# Designing a minibinder against a PA2169 family four-helix-bundle protein

The target, a PA2169 family protein from Flavobacteriaceae, has this sequence: MKYTEKISNKLNELLVKNYDAEKGYLNAAETAEDPAIKMFFKKRAIERGDFAKALRIEILRYGQIPEDGGTFKGAVHRNWTALRTLLASNDVEVVLKEAIRGEEESLKEYDEILKDRNMPPSIDIMLNNQRKAIQAAINSEKVHEVLVS

The starting design is a 79-residue minibinder: GKTLKEAILEILRAKKAEGYSLGKALKYLARLARKNAKGFSKKNIFAPFSLADLLVDDPEIMKVVYGPDGDDTEAFNDD

The predicted pose of the binder on its target:
């Protein structure tokens, strides 16, 4: 497998997960009634969408085809689909716990891909910056979860 | 006097020095926020979710909570 294909496959794995997170957060924001909760989830959705856009640009730059619609090689990523249903039950603490779980899974996936010592420097920097933002999101969600519990 | 931010920083630093975990210190703040919110019906910045927004939006507060880079050894201890 060519180097460009190997890198792009890894970026596509992250791209799909960022699309799934974006959709999950958008659905949660739409369901939430409290404006503060709506805005919180909207900000998360925007950030994950921005990560997907950056990943897509790099995949295209490597002459590869970005995944579309949140699936990759037939895989379905379900970490984020429960947020809307849990919010409908009016249990914000449980929603935040589930969001933290999803963000922690993303952090693990970024860390696994960042172990690749052959990653181009520009991609390594981008992925580390996204990883740092995901850690900040986990920290933010944990503060919210504790304060509402 | 003292601003809301200065009061929050003072409390978080004191509880950290007393050996509180992050969760315990945040729950202490939540109890204070609920106590102060009982007299207010609208636009209450002490509501738990809005208090959390206020904390996470302030880099100086988050530096106390999680350290300068969000994973510093100077952060609160885990529970």
């Amino acid at each position: 497998m060519k180097y460009t294909e190997k890198i792009s496959n890894k970026l596509n794995e992250l791209l799909v997960k960022n699309y799934d997170a974006e959709k999950g957060y958008l659905n949660a924001a739409e369901t939430a009634e409290d404006p503060a909760i709506k805005m919180f989830f909207k900000k998360r959705a925007i950030e994950r969408g921005d990560f997907a856009k950056a990943l897509r640009i790099e995949i295209l730059r490597y002459g590869q085809i970005p995944e579309d619609g949140g699936t990759f090689k037939g895989a379905v990523h379900r970490n984020w689909t429960a947020l809307r249903t849990l919010l409908a039950s009016n249990d914000v603490e449980v929603v935040l716990k589930e969001a933290i779980r999803g963000e922690e899974e993303s952090l693990k996936e970024y860390d696994e891909i960042l172990k690749d010592r052959n990653m181009p420097p520009s991609i390594d920097i981008m992925l580390n910056n996204q990883r740092k933002a995901i850690q900040a999101a986990i920290n933010s969600e944990k503060v919210h979860e504790v304060l509402v519990s | 006097g003292k601003t809301l931010k200065e009061a929050i920083l003072e409390i978080l630093r004191a509880k950290k020095a007393e050996g509180y975990s992050l969760g315990k210190a945040l729950k202490y703040l939540a109890r204070l926020a609920r106590k102060n919110a009982k007299g207010f019906s609208k636009k209450n910045i002490f509501a738990p979710f809005s208090l959390a927004d206020l904390l996470v939006d302030d880099p100086e507060i988050m530096k106390v909570v999680y350290g300068p880079d969000g994973d510093d050894t100077e952060a609160f201890n885990d529970d």

The site lies mainly along the target's last helix, from Asn139 to the end of the chain, and takes in nearby Ala36, Ile37 and Phe40. The binder meets it with helix 3, flanked by helices 2 and 4. All structures and outcomes described here come from computation, and none is an experimental measurement. Each variant is compared with the parent sequence, meaning the best design up to that point.

## 1. V56L

Val56, in binder helix 3, rests against the target's Ser140, Val143 and His144. Is the V56L variant predicted to strengthen or weaken binding?

It is predicted to weaken it greatly, and the parent sequence stays. The variant has no reliable placement on the target. Leucine reaches farther than valine, so it probably crowds a closely fitted spot.

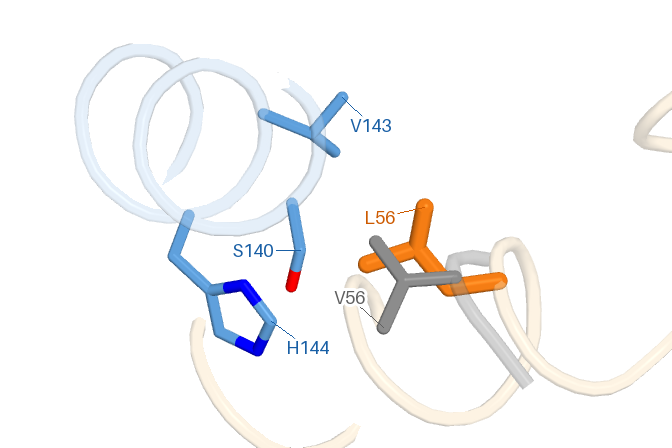
V56L beside target Ser140, Val143 and His144, with the old side chain in gray, the new one in orange and target residues in blue. In every panel, a dashed line is a polar contact in that particular model; the text goes by what most predictions agree on, which may be fewer bonds.

## 2. A52L

Ala52, a turn earlier in the same binder helix, touches the target's Val143, His144 and Leu147. Would the A52L variant be expected to bind less well than the parent sequence?

Yes, far less well, so alanine is retained. Again no dependable complex emerges. The likely reason is that a methyl group fits among these target residues, while a branched leucine holds the helices apart.

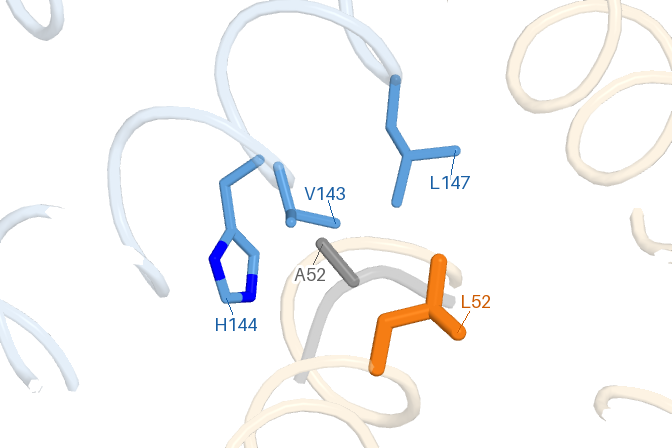
A52L with target Val143, His144 and Leu147.

## 3. Y66F

Tyr66, in binder helix 4, lies against the target's Asn139 and hydrogen-bonds to its backbone. Is predicted binding gained or reduced with Y66F?

It is gained, and Y66F enters the parent sequence. Phe66 gives up the hydrogen bond but still touches Asn139 and now reaches the target's Val143. Nonpolar packing appears to be worth more here than the hydroxyl group, which is costly to remove from water.

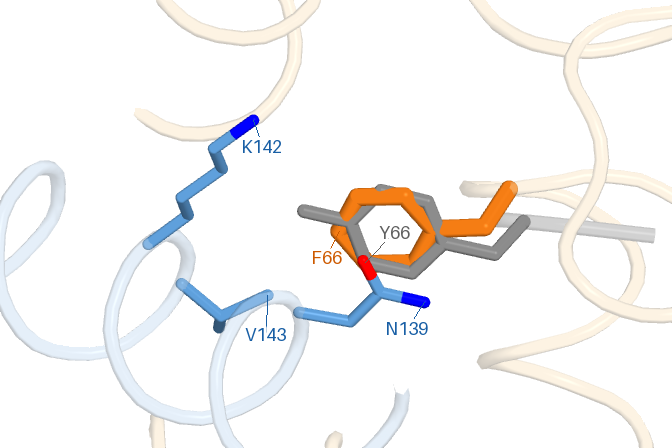
Y66F with target Asn139, Lys142 and Val143.

## 4. L55I

Leu55, in binder helix 3, leans on the target's Val143. True or false: L55I would boost the binder's predicted affinity.

False; computed affinity goes down, and leucine stays. Ile55 still touches Val143, so the contacts do not explain the drop.

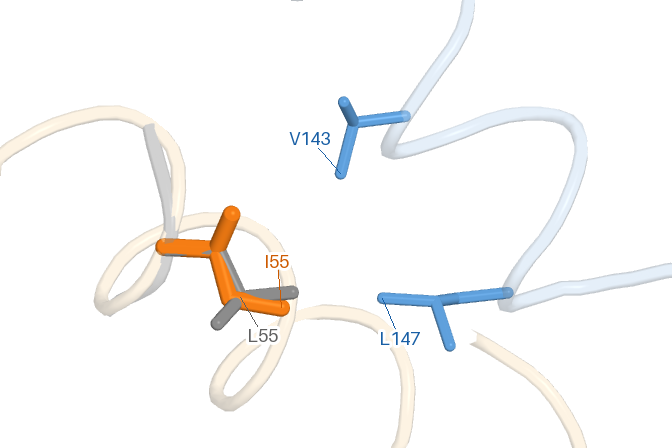
L55I with target Val143 and Leu147.

## 5. G23R

Gly23, in binder helix 2, only grazes the target's Val146. What is the predicted effect of G23R on binding?

Positive, and G23R is carried forward. Arg23 forms a salt bridge with the target's Glu145, lies against Val146 and hydrogen-bonds to Ser149. Elsewhere, the backbone of binder Gly70 gains a hydrogen bond to target Asn139. Arginine probably suits this edge of the site because its long stem covers nonpolar surface while its charged tip reaches polar partners.

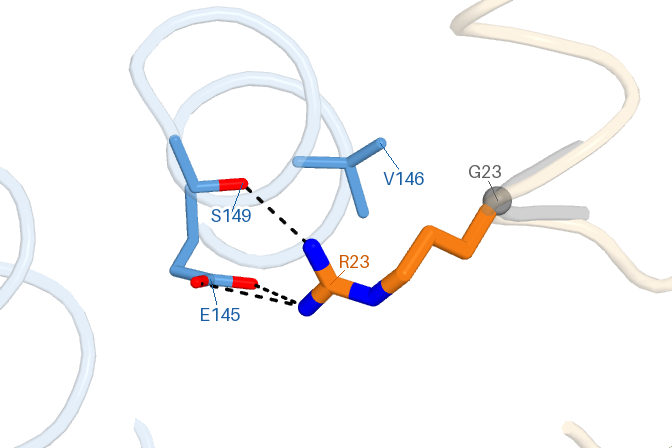
G23R with target Glu145, Val146 and Ser149.

## 6. L55I alongside Arg23

In the parent sequence that now carries Arg23, Leu55 still contacts the target's Val143. Is L55I predicted to strengthen or weaken binding in this setting?

Neither; predicted binding stays about the same, and the mutation is not adopted. Ile55 keeps the Val143 contact, although binder Pro48 loses target Leu147 and binder Met62 loses Val143. The cost of isoleucine seems to depend on the surrounding sequence, but it offers no advantage in either setting.

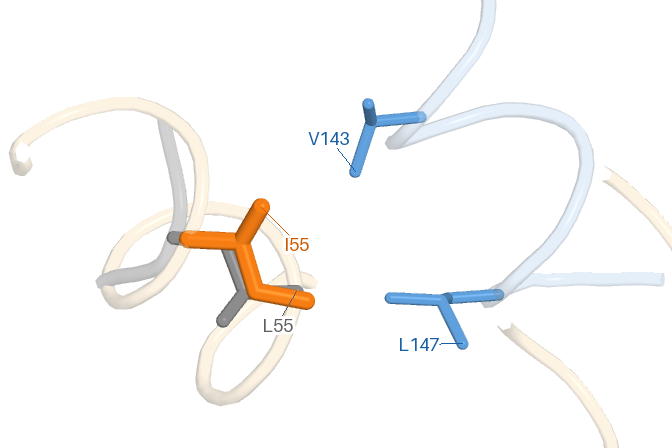
L55I shown with target Val143 and Leu147.

## 7. L55W

L55W puts a bulky double ring in place of that same binder leucine beside target Val143. Would this variant be expected to bind less well than the parent sequence?

Yes, much less well, and it is set aside. Trp55 finds no lasting contact with the target. Binder Lys27 loses its hydrogen bond to the backbone of target Val146, and binder Pro48 leaves target Leu147 and Val148, although binder Ala30 picks up Leu147. These changes suggest that the ring does not fit and shifts the binder.

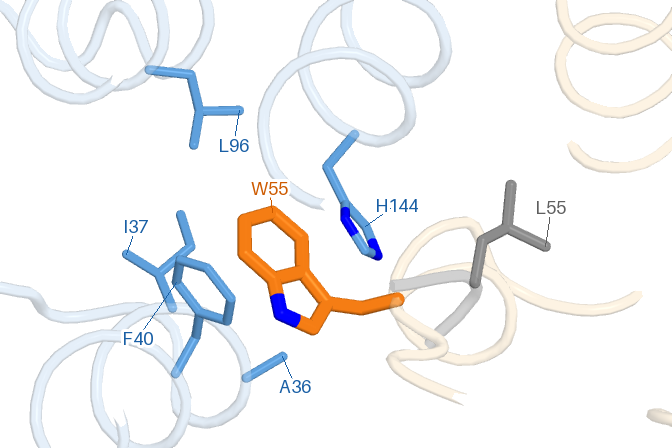
L55W, with the parent binder overlaid on the variant's pose and target Ala36, Ile37, Phe40, Leu96 and His144 drawn.

## 8. V65L

Val65, in binder helix 4, makes no consistent contact with the target. Is modelled binding gained or reduced with V65L?

It is gained, and V65L joins the parent sequence. Leu65 just brushes the target's Val143, while the hydrogen bond from binder Gly70 to target Asn139 disappears. These contacts hardly account for the gain. Leucine favors helices more than valine does, so it may steady helix 4.

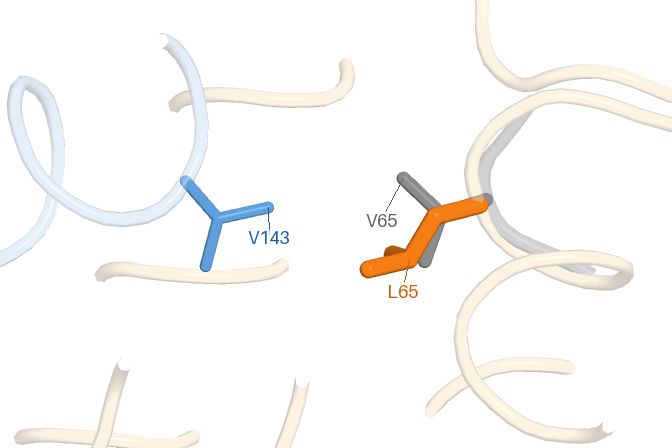
V65L with target Val143.

## 9. K27Y, F49V and L65K

Binder Lys27 lies against target Val146 and hydrogen-bonds to its backbone and to Ser149. Binder Phe49, in helix 3, sits among target Ala36, Ile37, Phe40 and His144, and binder Leu65 grazes target Val143. True or false: K27Y, F49V and L65K together would boost predicted affinity.

False; computed affinity falls sharply, and none is kept. The binder can no longer be placed with confidence. Shrinking Phe49 plausibly leaves a hydrophobic patch unfilled, but either of the other mutations could also be responsible.

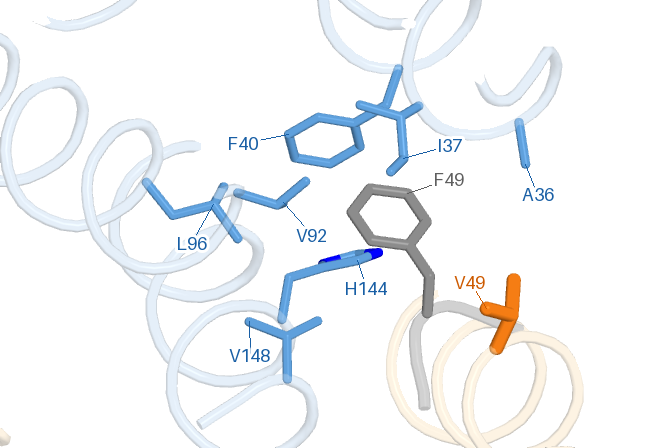
F49V, with the variant overlaid on the parent's pose and target Ala36, Ile37, Phe40, Val92, Leu96, His144 and Val148 drawn.

## 10. D78E

Asp78, in the loop at the binder's end, makes only glancing contact with the target's Lys142. What is the computed effect of D78E on binding?

Neutral, so the parent sequence keeps aspartate. The longer Glu78 lies against Lys142 and forms a salt bridge with it. That pairing may earn little because water competes for both charges and a flexible tail must be held still.

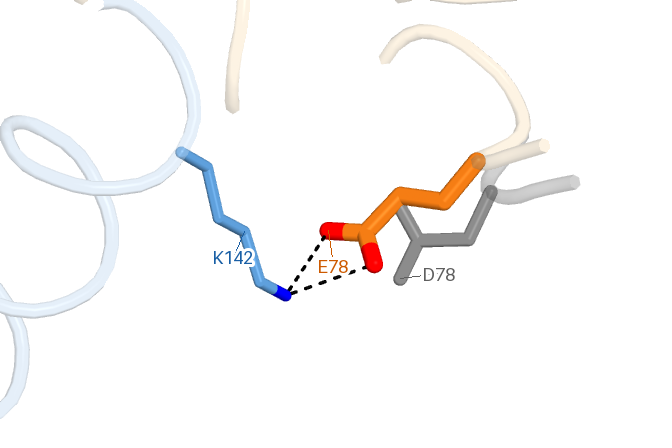
D78E with target Lys142.

## 11. F46A, L51F and D78E

In binder helix 3, Phe46 has no stable target contact and Leu51 touches target Leu147. Binder Asp78 grazes target Lys142. Is the variant with F46A, L51F and D78E predicted to strengthen or weaken binding?

It is predicted to strengthen it, and all three mutations are carried forward. Ala46 brushes target Asp34, Phe51 covers Leu147, and Glu78 forms the salt bridge with Lys142. Binder Ile45 now meets target Ile37 and Val148, while binder Pro48 loses Val148 and binder Phe49 loses target Ala36.

Since D78E alone is neutral, the helix 3 mutations probably matter, though their effects cannot be separated. Removing one ring may let Ile45 settle closer, and adding the other may cover Leu147 more fully.

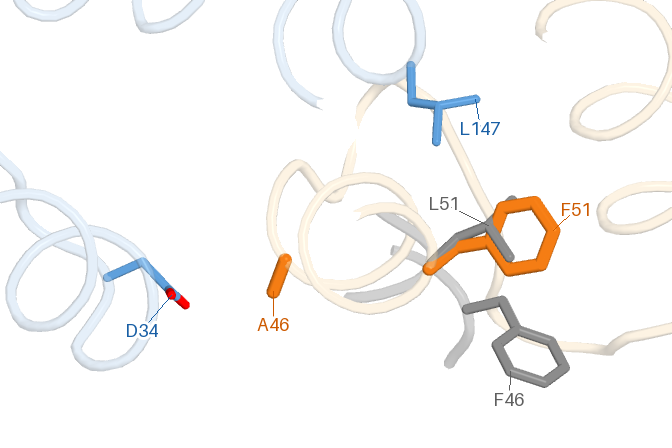
L51F and F46A with target Asp34 and Leu147.

## 12. R31K, L54S and N77D

The binder's Arg31 (helix 2), Leu54 (helix 3) and Asn77 (the last loop) all lack persistent target contacts. Would a variant with R31K, L54S and N77D be expected to bind less well than the parent sequence?

No, about as well, and the parent sequence is unchanged. None of the replacements engages the target either, which is probably why they are tolerated.

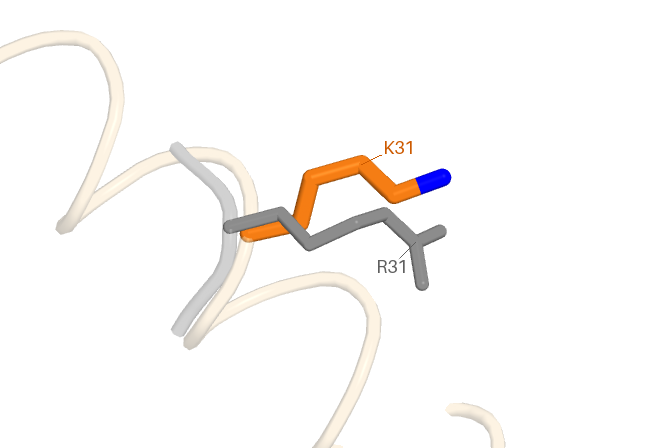
R31K, with no target residue near enough to be drawn.

## 13. A52Q, D53H and M62L

Binder Ala52 nestles among target Val143, His144 and Leu147, and its neighbor Asp53 hydrogen-bonds to His144. Met62, in binder helix 4, touches target Asn139 and Val143. Is predicted binding gained or reduced with A52Q, D53H and M62L?

It is greatly reduced, and the variant is dropped. Gln52 hydrogen-bonds to His144, but neither His53 nor Leu62 holds a target contact. Binder Ile45 trades target Ile37 for Asp34, binder Phe49 trades target Phe40 for Ala36, and binder Lys27 loses its bond to the backbone of target Val146. Crowding at position 52 and lost contacts at 53 and 62 may all contribute.

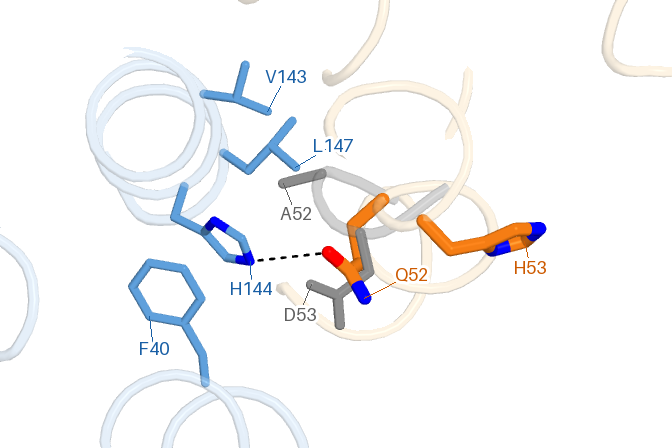
A52Q and D53H with target Phe40, Val143, His144 and Leu147.

## 14. A52Y

Here the only residue changed is binder Ala52, which faces target Val143, His144 and Leu147. True or false: A52Y would boost modelled affinity.

False; predicted affinity goes down, and alanine remains. Tyr52 touches target Ala36 and His144 and hydrogen-bonds to the latter, and binder Met62 gains target Ser140. However, binder Phe49 loses target Ile37, Phe40 and His144.

Tyrosine seems to make room for itself at the expense of Phe49. The penalty is smaller than that of leucine in the starting design, so size may not be the only factor.

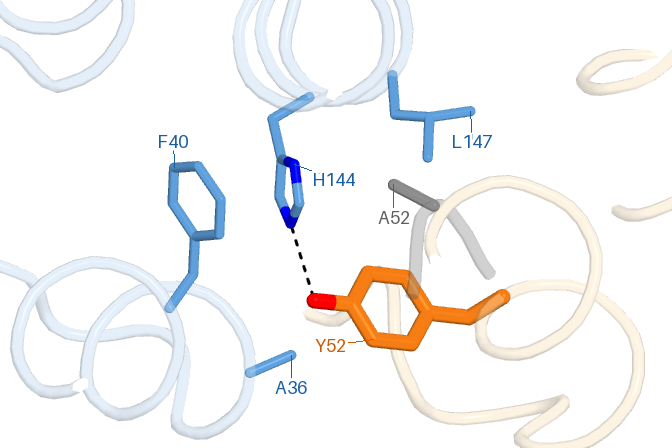
A52Y, with the parent binder overlaid on the variant's pose and target Ala36, Phe40, His144 and Leu147 drawn.

## 15. K27Q

Lys27, in binder helix 2, rests on target Val146 and hydrogen-bonds to its backbone, as well as to the backbone and side chain of target Ser149. What is the expected effect of K27Q on binding?

Neutral, and lysine stays. Gln27 loses those hydrogen bonds and only skims Val146. Bonds at the exposed end of the target chain may be easily replaced by bonds to water.

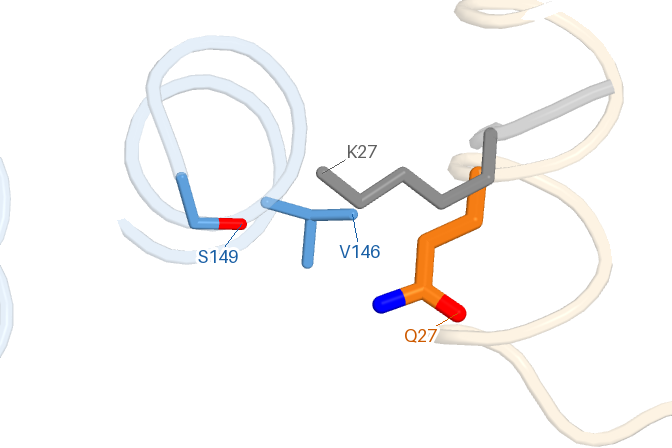
K27Q with target Val146 and Ser149.

## 16. P48A, K63E and E78K

Pro48, in binder helix 3, lightly touches target Leu147, and Lys63, in binder helix 4, has no regular target partner. Binder Glu78 forms a salt bridge with target Lys142. Is the variant with P48A, K63E and E78K predicted to strengthen or weaken binding?

Neither; predicted binding is about level, and the mutations are not retained. Ala48 sits against Leu147, while Glu63 and Lys78 make no lasting target contact. The binder's Lys42, Ile45 and Phe49 gain target Val148, Asp34 and Ala36, respectively. Binder Lys27 loses its bond to the backbone of target Val146, and binder Val56 loses target His144. Gains and losses may cancel, and the result also fits a minor role for the salt bridge.

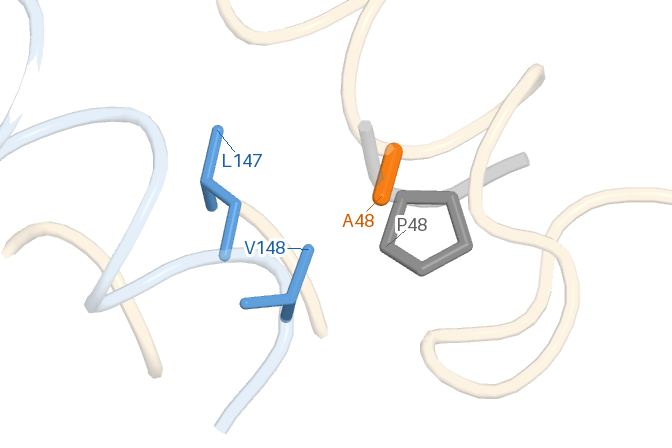
P48A with target Leu147 and Val148.

## The best design and what the target wants

The best design carries G23R, F46A, L51F, V65L, Y66F and D78E. It has a confidently modelled interface and is predicted to bind far better than the start.

Its sequence is: GKTLKEAILEILRAKKAEGYSLRKALKYLARLARKNAKGFSKKNIAAPFSFADLLVDDPEIMKVLFGPDGDDTEAFNED

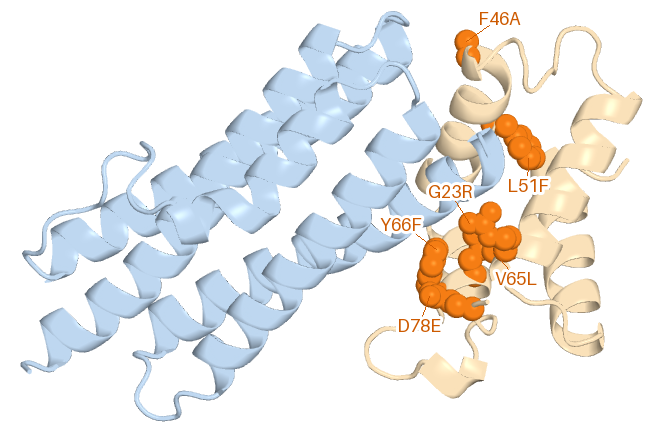
The whole final complex, with the target in pale blue, the binder in pale orange and side chains that differ from the start as orange spheres.

The predictions favor a close, mostly nonpolar fit around the target's Val143, His144 and Leu147. On binder helix 3, that means compact side chains at Ala52 and Val56, and leucine at position 55. The same helix sets Phe49 and Ile45 against the target's hydrophobic patch around Ile37, Phe51 against Leu147, and Asp53 within hydrogen-bonding reach of His144, though no single mutation isolates these roles.

On the flanks, the predictions favor arginine at binder position 23, reaching target Glu145, along with phenylalanine at binder position 66 and leucine at 65. The polar contacts of binder Lys27 and Glu78 appear dispensable. The main things to avoid are extra bulk at binder positions 52, 55 and 56, and combinations that strip away central contacts such as those of Phe49, Asp53 and Met62.